# A nanobody interface on RNA pyrophosphohydrolase

The starting design was a nanobody (VHH) that lay against RNA pyrophosphohydrolase from Alphaproteobacteria, using its CDR loops and part of its framework. All structures were modelled, and each edit's effect on binding was calculated rather than measured.

Target sequence: MIAAADSPPKGYRLGAGVMVVNGAGLAFVAERSDAPGAWQMPQGGLSHGESPEEAAYRELEEETGITSVERLAEVPGWLTYDFPAEVAAGRWKGKWRGQSQRWFLARFTGPEDEIDLGKADAEFRDWRWVDVGIVPDLIIAWKQPLYHTVVQHFLPIIRTVTDSPSAHS

Starting nanobody: QVQLQESGGGLVQSGGSLRLSCAASRNIISGAIMGWYRQAPGNQRELVASIFSRGGISYVDSVKGRFTISRDIAENTVYLQMNSLNPEDTAVYYCKGVLLSSGTATAYWGKGTQVTVSS

In silico complex, binder last:
């Protein structure tokens, strides 16, 4: 579990992510191209002048082709985690201690053929719908506390919208 | 139905080593995400190490360099070699398997094995 903060701490790369759920309340996860067998939800860094919510939906479209969503919720505050030392030194050349991210919940409202991971330089190599509660189990170890926090926050909300009474069935 | 059974726990002095085993009742290791978790008294269960279906491995920082996760697909078993143990490693250790199938994912837990590290 990771505590949320009102502002992102200094020295962290700013980003955003999105949990996308379908009408059955299952979460979208995608298999990482750079770590086959590991999965995650769409996420990425903020561009200059971009709000976290703008970044979340831009990254969602870029990585998965998904654009047909209804925004449901947001984790209040910034979720911050450190990179492992070798990730910080290698990929980021010591620039960032870790990431500080805002997280959003959205419901997929489009047809499944909208999902398109792309071909060249694809971030993800496969995708699935899974039970929300299992999502943290699919993630690399050092991100799992972040995912537990996101799931803990969103799972009650997902249950509420999935259990909406049928008016006409 | 998949059952997971841990073994190899026990009492060990600080600085010592233990090797935990997790045997699966069905031949699932090559297609599953396998993980070791631990729970100390009064704490939540926490991930220690994972081995993914294609063989990739990740650790939490507190055990990196001291613990090694591995698997033997032919024996349908996952291992955790624990070296340089300290009293903070005292916990019940659980094996978890996550099997991805068409349209779903299912988690299986072992019953746990006690590891106690004396000062």
């Amino acid at each position: 579990m990771i505590a949320a903060a009102d502002s992102p701490p200094k020295g962290y790369r700013l980003g955003a992510g999105v949990m996308v759920v379908n009408g059955a309340g299952l979460a979208f996860v995608a298999e990482r191209s750079d770590a086959p067998g590991a999965w995650q939800m769409p996420q990425g860094g903020l561009s200059h002048g971009e709000s976290p919510e703008e970044a979340a939906y831009r990254e969602l479209e870029e990585e998965t082709g998904i654009t047909s969503v209804e925004r449901l919720a947001e984790v209040p505050g910034w979720l911050t985690y450190d990179f492992p030392a070798e990730v910080a030194a290698g990929r980021w050349k010591g620039k960032w201690r870790g990431q500080s991210q805002r997280w959003f919940l959205a419901r997929f409202t489009g047809p499944e053929d909208e999902i398109d991971l792309g071909k060249a330089d694809a971030e993800f190599r496969d995708w699935r719908w899974v039970d929300v509660g299992i999502v943290p189990d699919l993630i690399i170890a050092w991100k799992q506390p972040l995912y537990h926090t996101v799931v803990q926050h969103f799972l009650p909300i997902i249950r509420t919208v999935t259990d909406s009474p049928s008016a006409h069935s | 139905q998949v059952q997971l059974q841990e073994s190899g726990g026990g009492l060990v002095q600080s600085g010592g080593s233990l090797r935990l085993s997790c045997a699966a009742s069905r031949n699932i290791i090559s297609g599953a995400i396998m993980g070791w978790y631990r729970q100390a008294p009064g704490n939540q269960r926490e991930l220690v190490a994972s081995i993914f279906s294609r063989g990739g491995i990740s650790y939490v920082d507190s055990v990196k360099g001291r613990f090694t996760i591995s698997r033997d697909i032919a024996e349908n078993t996952v291992y955790l070699q624990m070296n340089s143990l300290n009293p903070e490693d005292t916990a019940v250790y659980y094996c978890k398997g996550v099997l991805l199938s068409s349209g779903t994912a299912t988690a299986y837990w072992g019953k746990g094995t006690q590891v106690t590290v004396s000062s």

Residues are numbered sequentially along each chain, not by an antibody scheme. Binder I33 (CDR1) and V98, L100 and A105 (CDR3) covered a largely hydrophobic target patch that included W39, I134 and L138. Beside it, target D137 accepted a hydrogen bond from binder Y37 and formed a salt bridge with binder K96. In CDR2, F52, R54 and S58 met the target surface around G37 and I140. Framework L47 rested on target A141 and Q144, and framework K64 paired with target E86.

Each trial was compared with the parent sequence, meaning the best design up to that point. Edits were carried forward only where stated.

## CDR3 and CDR2 side chains

In trial 1, S101->R left predicted affinity essentially unchanged. This CDR3 position made a backbone hydrogen bond to target R128 with either residue. The longer, charged side chain added no contact, which probably explains the neutral result.

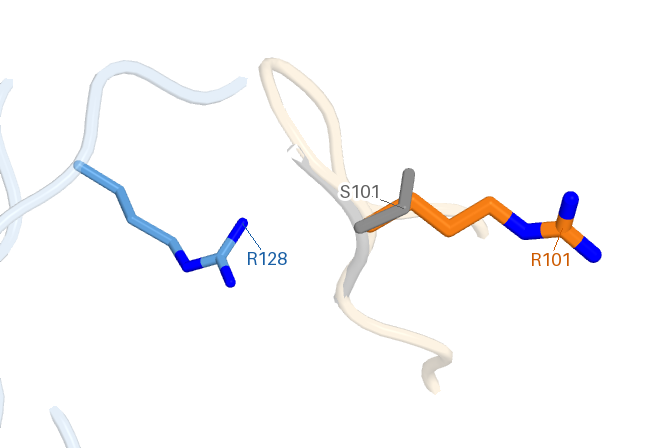
S101->R beside target R128, with the old side chain in gray, the new one in orange and the target in blue. Each close-up shows one of several predicted models, with close polar atoms joined by dashes; the text follows the consensus of the predictions, so the two can differ.

Trial 2, F52->Y/S102->G, was strongly disfavored by the calculation. Binder F52 had nestled against target G37, A38, I139 and I140, whereas S102 in CDR3 only grazed target R128. The variant could not be placed reliably. An added hydroxyl may be hard to bury in that nonpolar site, but the glycine could also have loosened CDR3.

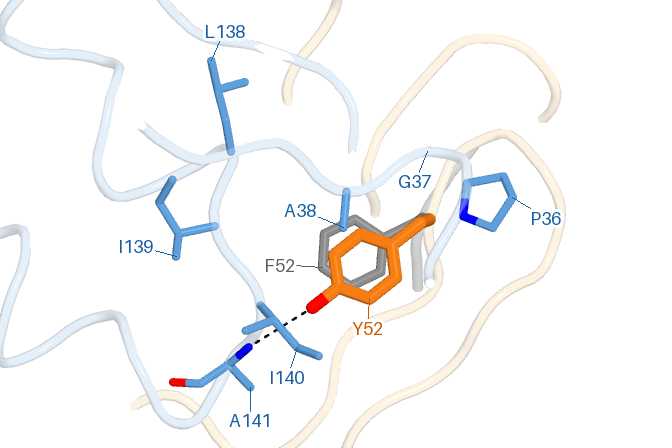
F52->Y among target residues P36 to A38 and L138 to A141.

In trial 3, A107->V gave neither a predicted gain nor a loss. The CDR3 alanine lay at the fringe of target I134 and D137, and valine only brushed I134. The position seemed too peripheral for the extra methyl groups to matter.

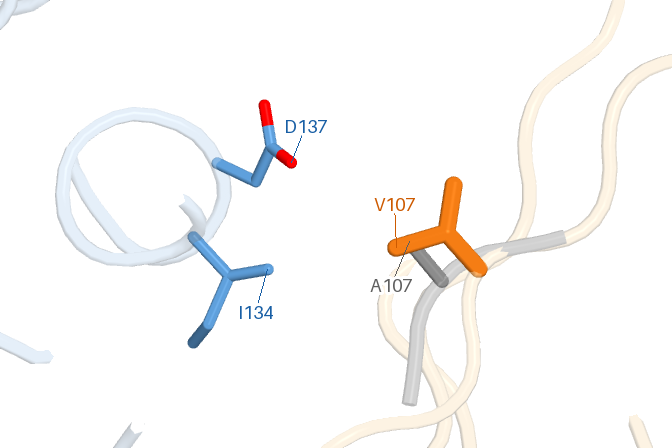
A107->V with target I134 and D137.

With S58->I in trial 4, predicted affinity fell sharply. The CDR2 serine had sat against target I140 and hydrogen-bonded to the backbone of target A141. No dependable model of the new complex emerged. Isoleucine has no hydroxyl and adds branched bulk, so it plausibly could not approach the target backbone as serine did.

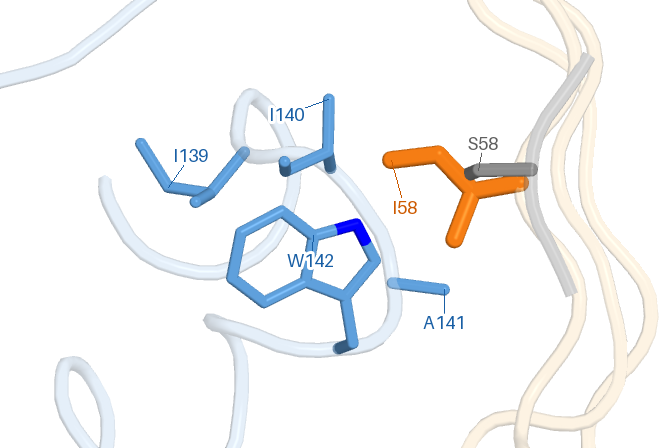
S58->I, overlaid on the parent's pose, with target I139, I140, A141 and W142.

## CDR1, CDR2 and the surface around target L138

Trial 5, I33->V, produced a large predicted gain. This CDR1 residue packed against target L138 both before and after losing a methyl group, but its neighbors shifted. Binder V98 moved from target I134 to L138, binder F52 exchanged target I140 for P36, and binder R54 left P36. The smaller residue may have let the loops settle better around L138, although the contacts do not readily explain so large an effect. V33 entered the parent sequence.

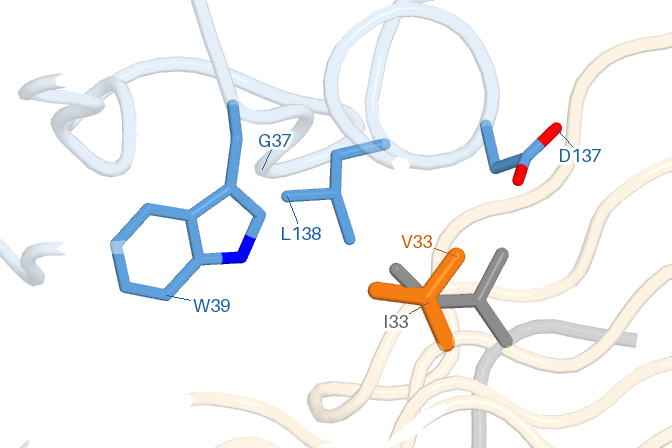
I33->V with target G37, W39, D137 and L138.

In trial 6, Y59->K was expected to reduce affinity greatly. Both residues at this CDR2 position only skimmed target A141. Elsewhere, binder F52 returned from target P36 to I140, and binder R54 traded packing against target E31 and R125 for P36. The tyrosine may support the shape of CDR2, since its direct contact does not account for the loss.

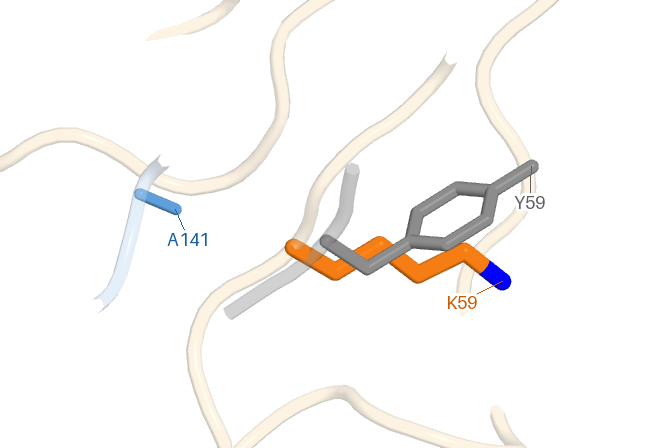
Y59->K next to target A141.

Trial 7 combined S58->T/T104->R and gave a large predicted loss. Binder T58 kept the hydrogen bond to the target A141 backbone and packed against both I140 and A141, while binder F52 and R54 shifted their contacts. In CDR3, T104 had lightly touched target L26 and W129, and arginine reached only W129, just as lightly. These contacts offer no clear cause, and either edit could have been responsible.

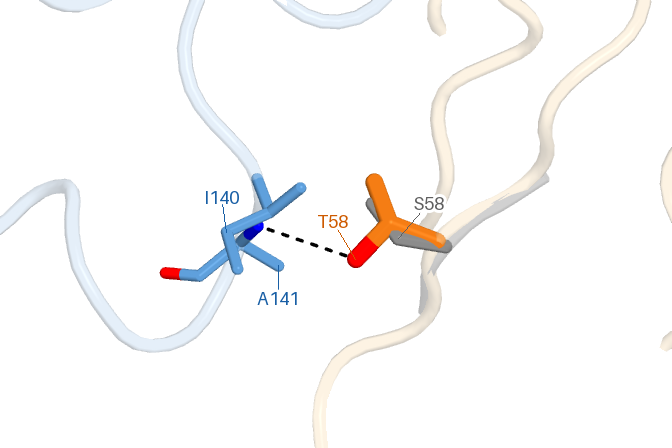
S58->T with target I140 and A141.

In trial 8, S53->Y/S58->V was heavily disfavored, and the variant had no well-defined binding mode. Valine removed the hydroxyl that faced the target A141 backbone, echoing the isoleucine result. However, binder S53 had only marginally contacted target E31, and a large ring there may also have disturbed CDR2.

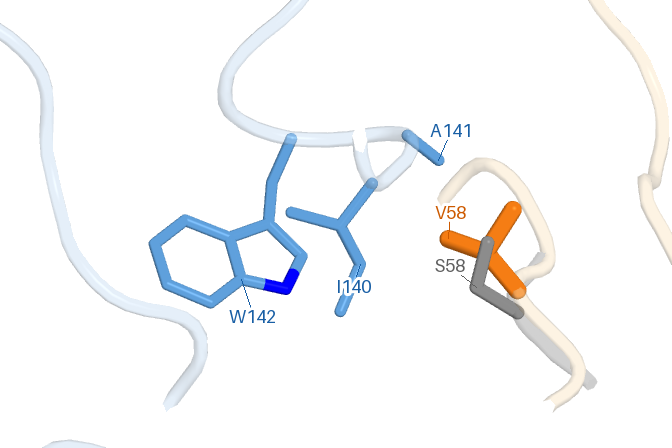
S58->V, overlaid on the parent's pose, with target I140, A141 and W142.

After V33->T/R54->L/G103->V in trial 9, predicted affinity fell steeply. Threonine put a polar group where binder V33 had met target L138, and leucine could not keep the salt bridge from binder R54 to target E31. Valine replaced a flexible CDR3 glycine on the edge of target R128 and W129. Any of these could have been costly, and the modelled complex was too uncertain to distinguish them.

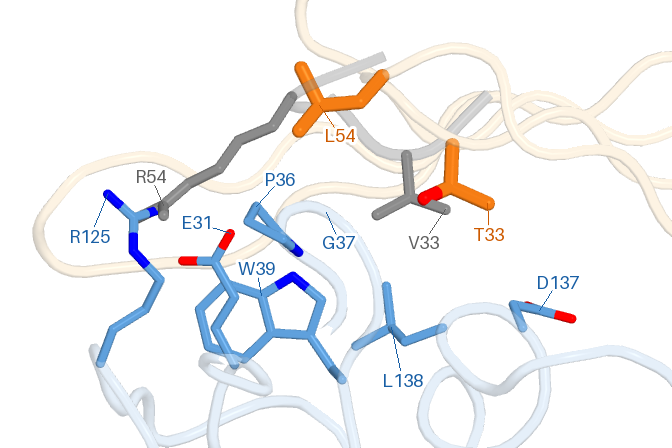
R54->L and V33->T with target E31, P36, G37, W39, R125, D137 and L138.

## The target strand around W129 and the adjoining patch

Trial 10, S102->R/T104->G/A105->T, was favored by the calculation. All three edits lay in CDR3. Binder A105 had packed against target V130; threonine kept that contact, reached target I134 and hydrogen-bonded to target D131. With both a methyl and a hydroxyl, threonine suits such a boundary between nonpolar and acidic residues.

Binder R102 lay loosely near target W127 and R128, binder G104 grazed target W129, and binder L100 gained packing against target R128. T105 offered the most visible explanation, but it was not tested alone. All three edits were carried forward.

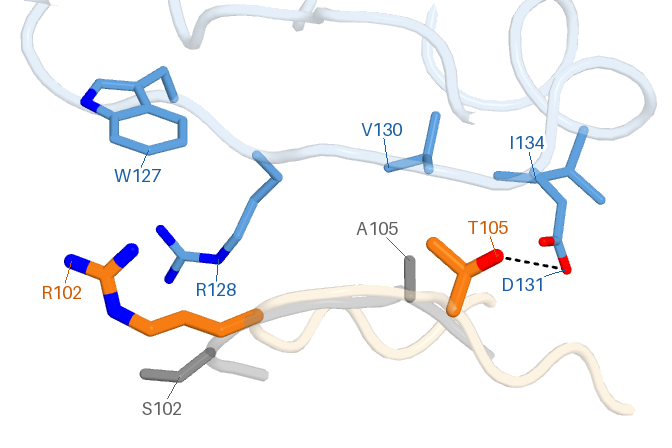
A105->T and S102->R with target W127, R128, V130, D131 and I134.

In trial 11, V33->M led to a large predicted loss. Valine had fitted against target L138, whereas the methionine variant found no reliable placement. Together with the advantage of valine over isoleucine, this suggested that CDR1 had room for only a short side chain here.

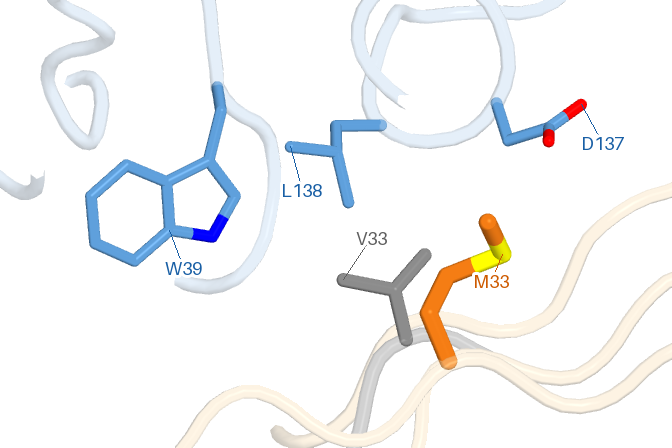
V33->M with target W39, D137 and L138.

Trial 12, I57->T/G103->Y, was expected to enhance affinity. Binder G103 had no persistent contact in the parent sequence, but tyrosine packed against target W129 and E112 and hydrogen-bonded to E112. In CDR2, I57 had only brushed target P36, and threonine made no lasting contact.

Binder V98 regained target I134, while binder R54 gave up its salt bridge to target E31 and moved onto P36 and G37. The tyrosine's ring and hydroxyl were the likelier source of the gain, though the edits were not separated. Both joined the parent sequence.

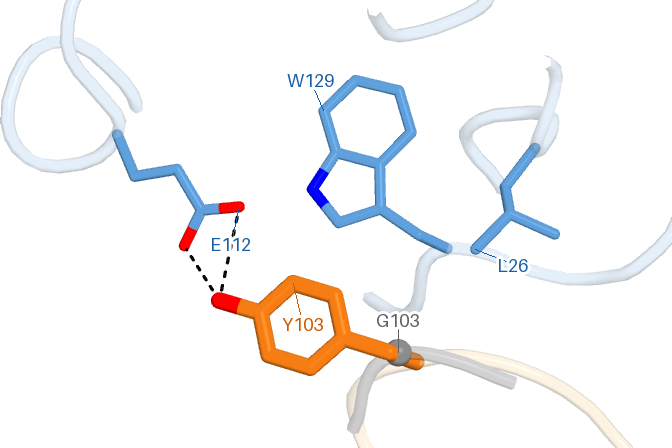
G103->Y with target L26, E112 and W129.

With R102->S/Y103->R/G104->T in trial 13, predicted affinity fell. In the model of the current parent sequence, this CDR3 segment lay closely along the target strand. Binder R102 formed a salt bridge with target D126 and a hydrogen bond to the W127 backbone, and binder R102 and G104 both paired backbone to backbone with target W129.

After the edits, S102 and T104 merely skimmed target R128, and R103 kept none of the tyrosine's contacts. Binder L100 also lost target R128 and V130. Release from the strand probably outweighed the gains elsewhere, which included a restored salt bridge from binder R54 to target E31.

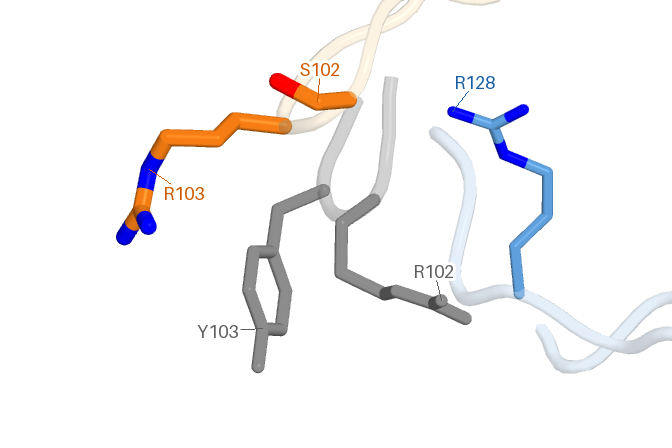
R102->S and Y103->R near target R128, with the parent binder overlaid on the variant's pose.

## The target loop around G37 and neighboring hydrophobic residues

In trial 14, F52->W/R54->G was disfavored by the calculation. Tryptophan kept the phenylalanine's contacts with target G37 and A38, exchanged I139 for I140, and hydrogen-bonded to the target P36 backbone. Binder G54 also bonded to that backbone but lacked the arginine's packing against P36 and G37. The new hydrogen bonds apparently did not offset the lost side chain, the larger ring or a more flexible CDR2.

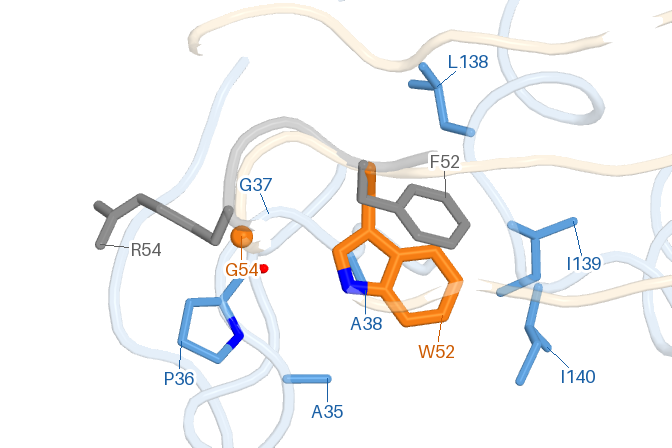
F52->W and R54->G with target A35 to A38 and L138 to I140.

Trial 15, R54->Y, brought a large predicted loss. Tyrosine retained contact with target P36 and G37, added A35, and removed a positive charge near target R125. These local changes looked harmless, but binder V33 lost its packing against target L138. The rigid ring may have displaced the nanobody from the hydrophobic patch.

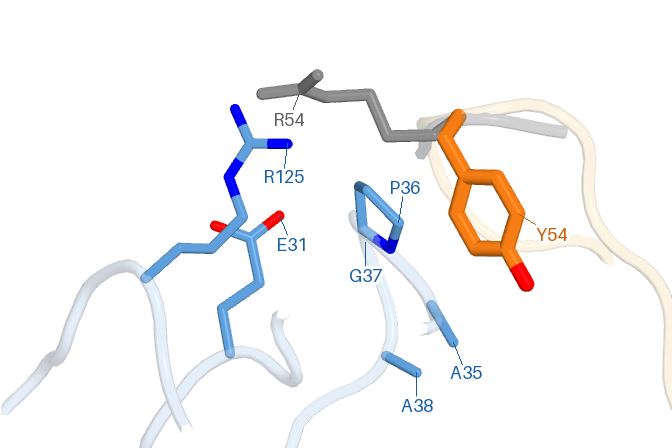
R54->Y with target E31, A35 to A38 and R125.

In trial 16, V33->I/F52->L/Y59->H was expected to reduce affinity severely, and no trustworthy pose was obtained. Isoleucine restored the less favored residue against target L138. Leucine removed the aromatic face that met target G37, A38 and I139, and histidine replaced the tyrosine bordering target A141. The reversal at binder position 33 probably contributed, but the share of each edit was unresolved.

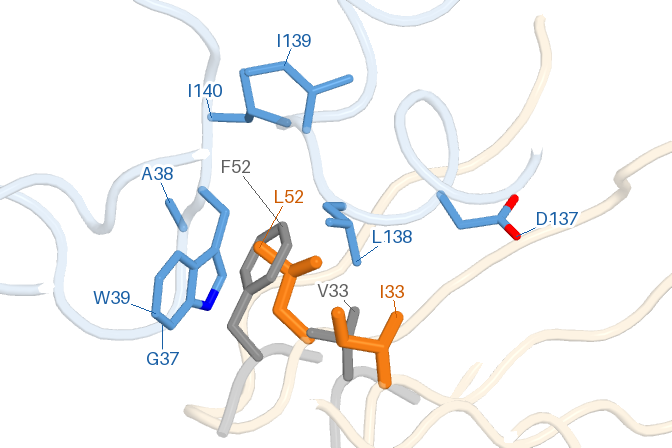
F52->L and V33->I with target G37 to W39 and D137 to I140.

Trial 17, F52->L/L100->H/G104->K, was strongly disfavored, again without a reliable placement. Besides removing the CDR2 ring, it put a polar histidine where binder L100 had packed among target W39, R128, V130 and L138. Lysine replaced the glycine whose backbone paired with target W129. Each change was a plausible liability, and none was isolated.

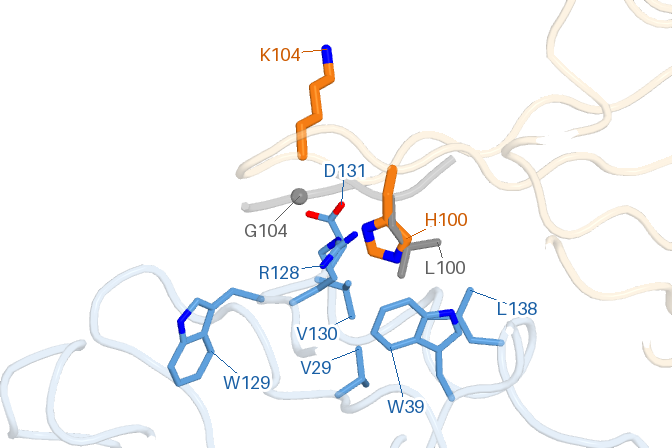
L100->H and G104->K, overlaid on the parent's pose, with target V29, W39, R128 to D131 and L138.

## The interface as a whole

The best design came from trial 12 and carried I33->V/I57->T/S102->R/G103->Y/T104->G/A105->T. The calculation strongly favored it over the starting design, and its interface was modelled with confidence.

Final nanobody: QVQLQESGGGLVQSGGSLRLSCAASRNIISGAVMGWYRQAPGNQRELVASIFSRGGTSYVDSVKGRFTISRDIAENTVYLQMNSLNPEDTAVYYCKGVLLSRYGTTAYWGKGTQVTVSS

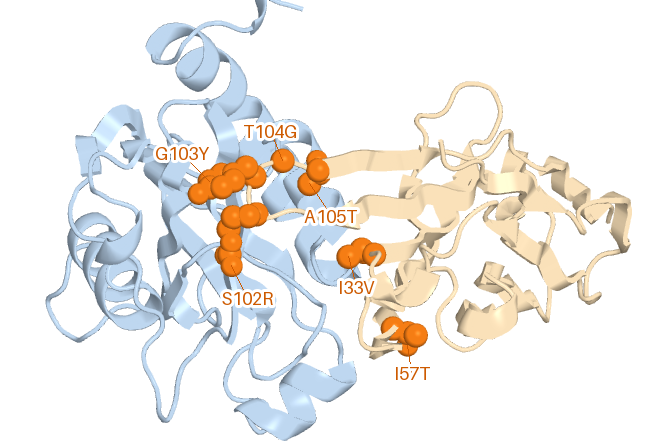
The final complex, with the target in pale blue, the binder in pale orange and side chains that differ from the start as orange spheres.

The predictions favor a binder that covers target L138 with closely fitting aliphatic side chains: valine at position 33, supported by V98 and L100. Along the target strand, they favor the combination of R102 facing target D126, Y103 reaching target E112 and W129, G104 pairing with the W129 backbone, and T105 bonding to target D131. In CDR2, they favor keeping aromatic F52, flexible R54, small polar S58 and the neighboring Y59. Binder Y37 and K96 at target D137, binder K64 at target E86 and binder L47 at target A141 and Q144 were present in both the starting and final interfaces, but were never varied.

The single edits that the predictions most clearly advise against are longer side chains at binder position 33, tyrosine at 54, isoleucine at 58 and lysine at 59. Replacements of F52 or L100, and threonine or valine at 58, were disfavored too, though only tested alongside other edits. Added hydrogen bonds or packing did not by themselves ensure a predicted gain, and the fit around target L138 appears to be worth preserving first.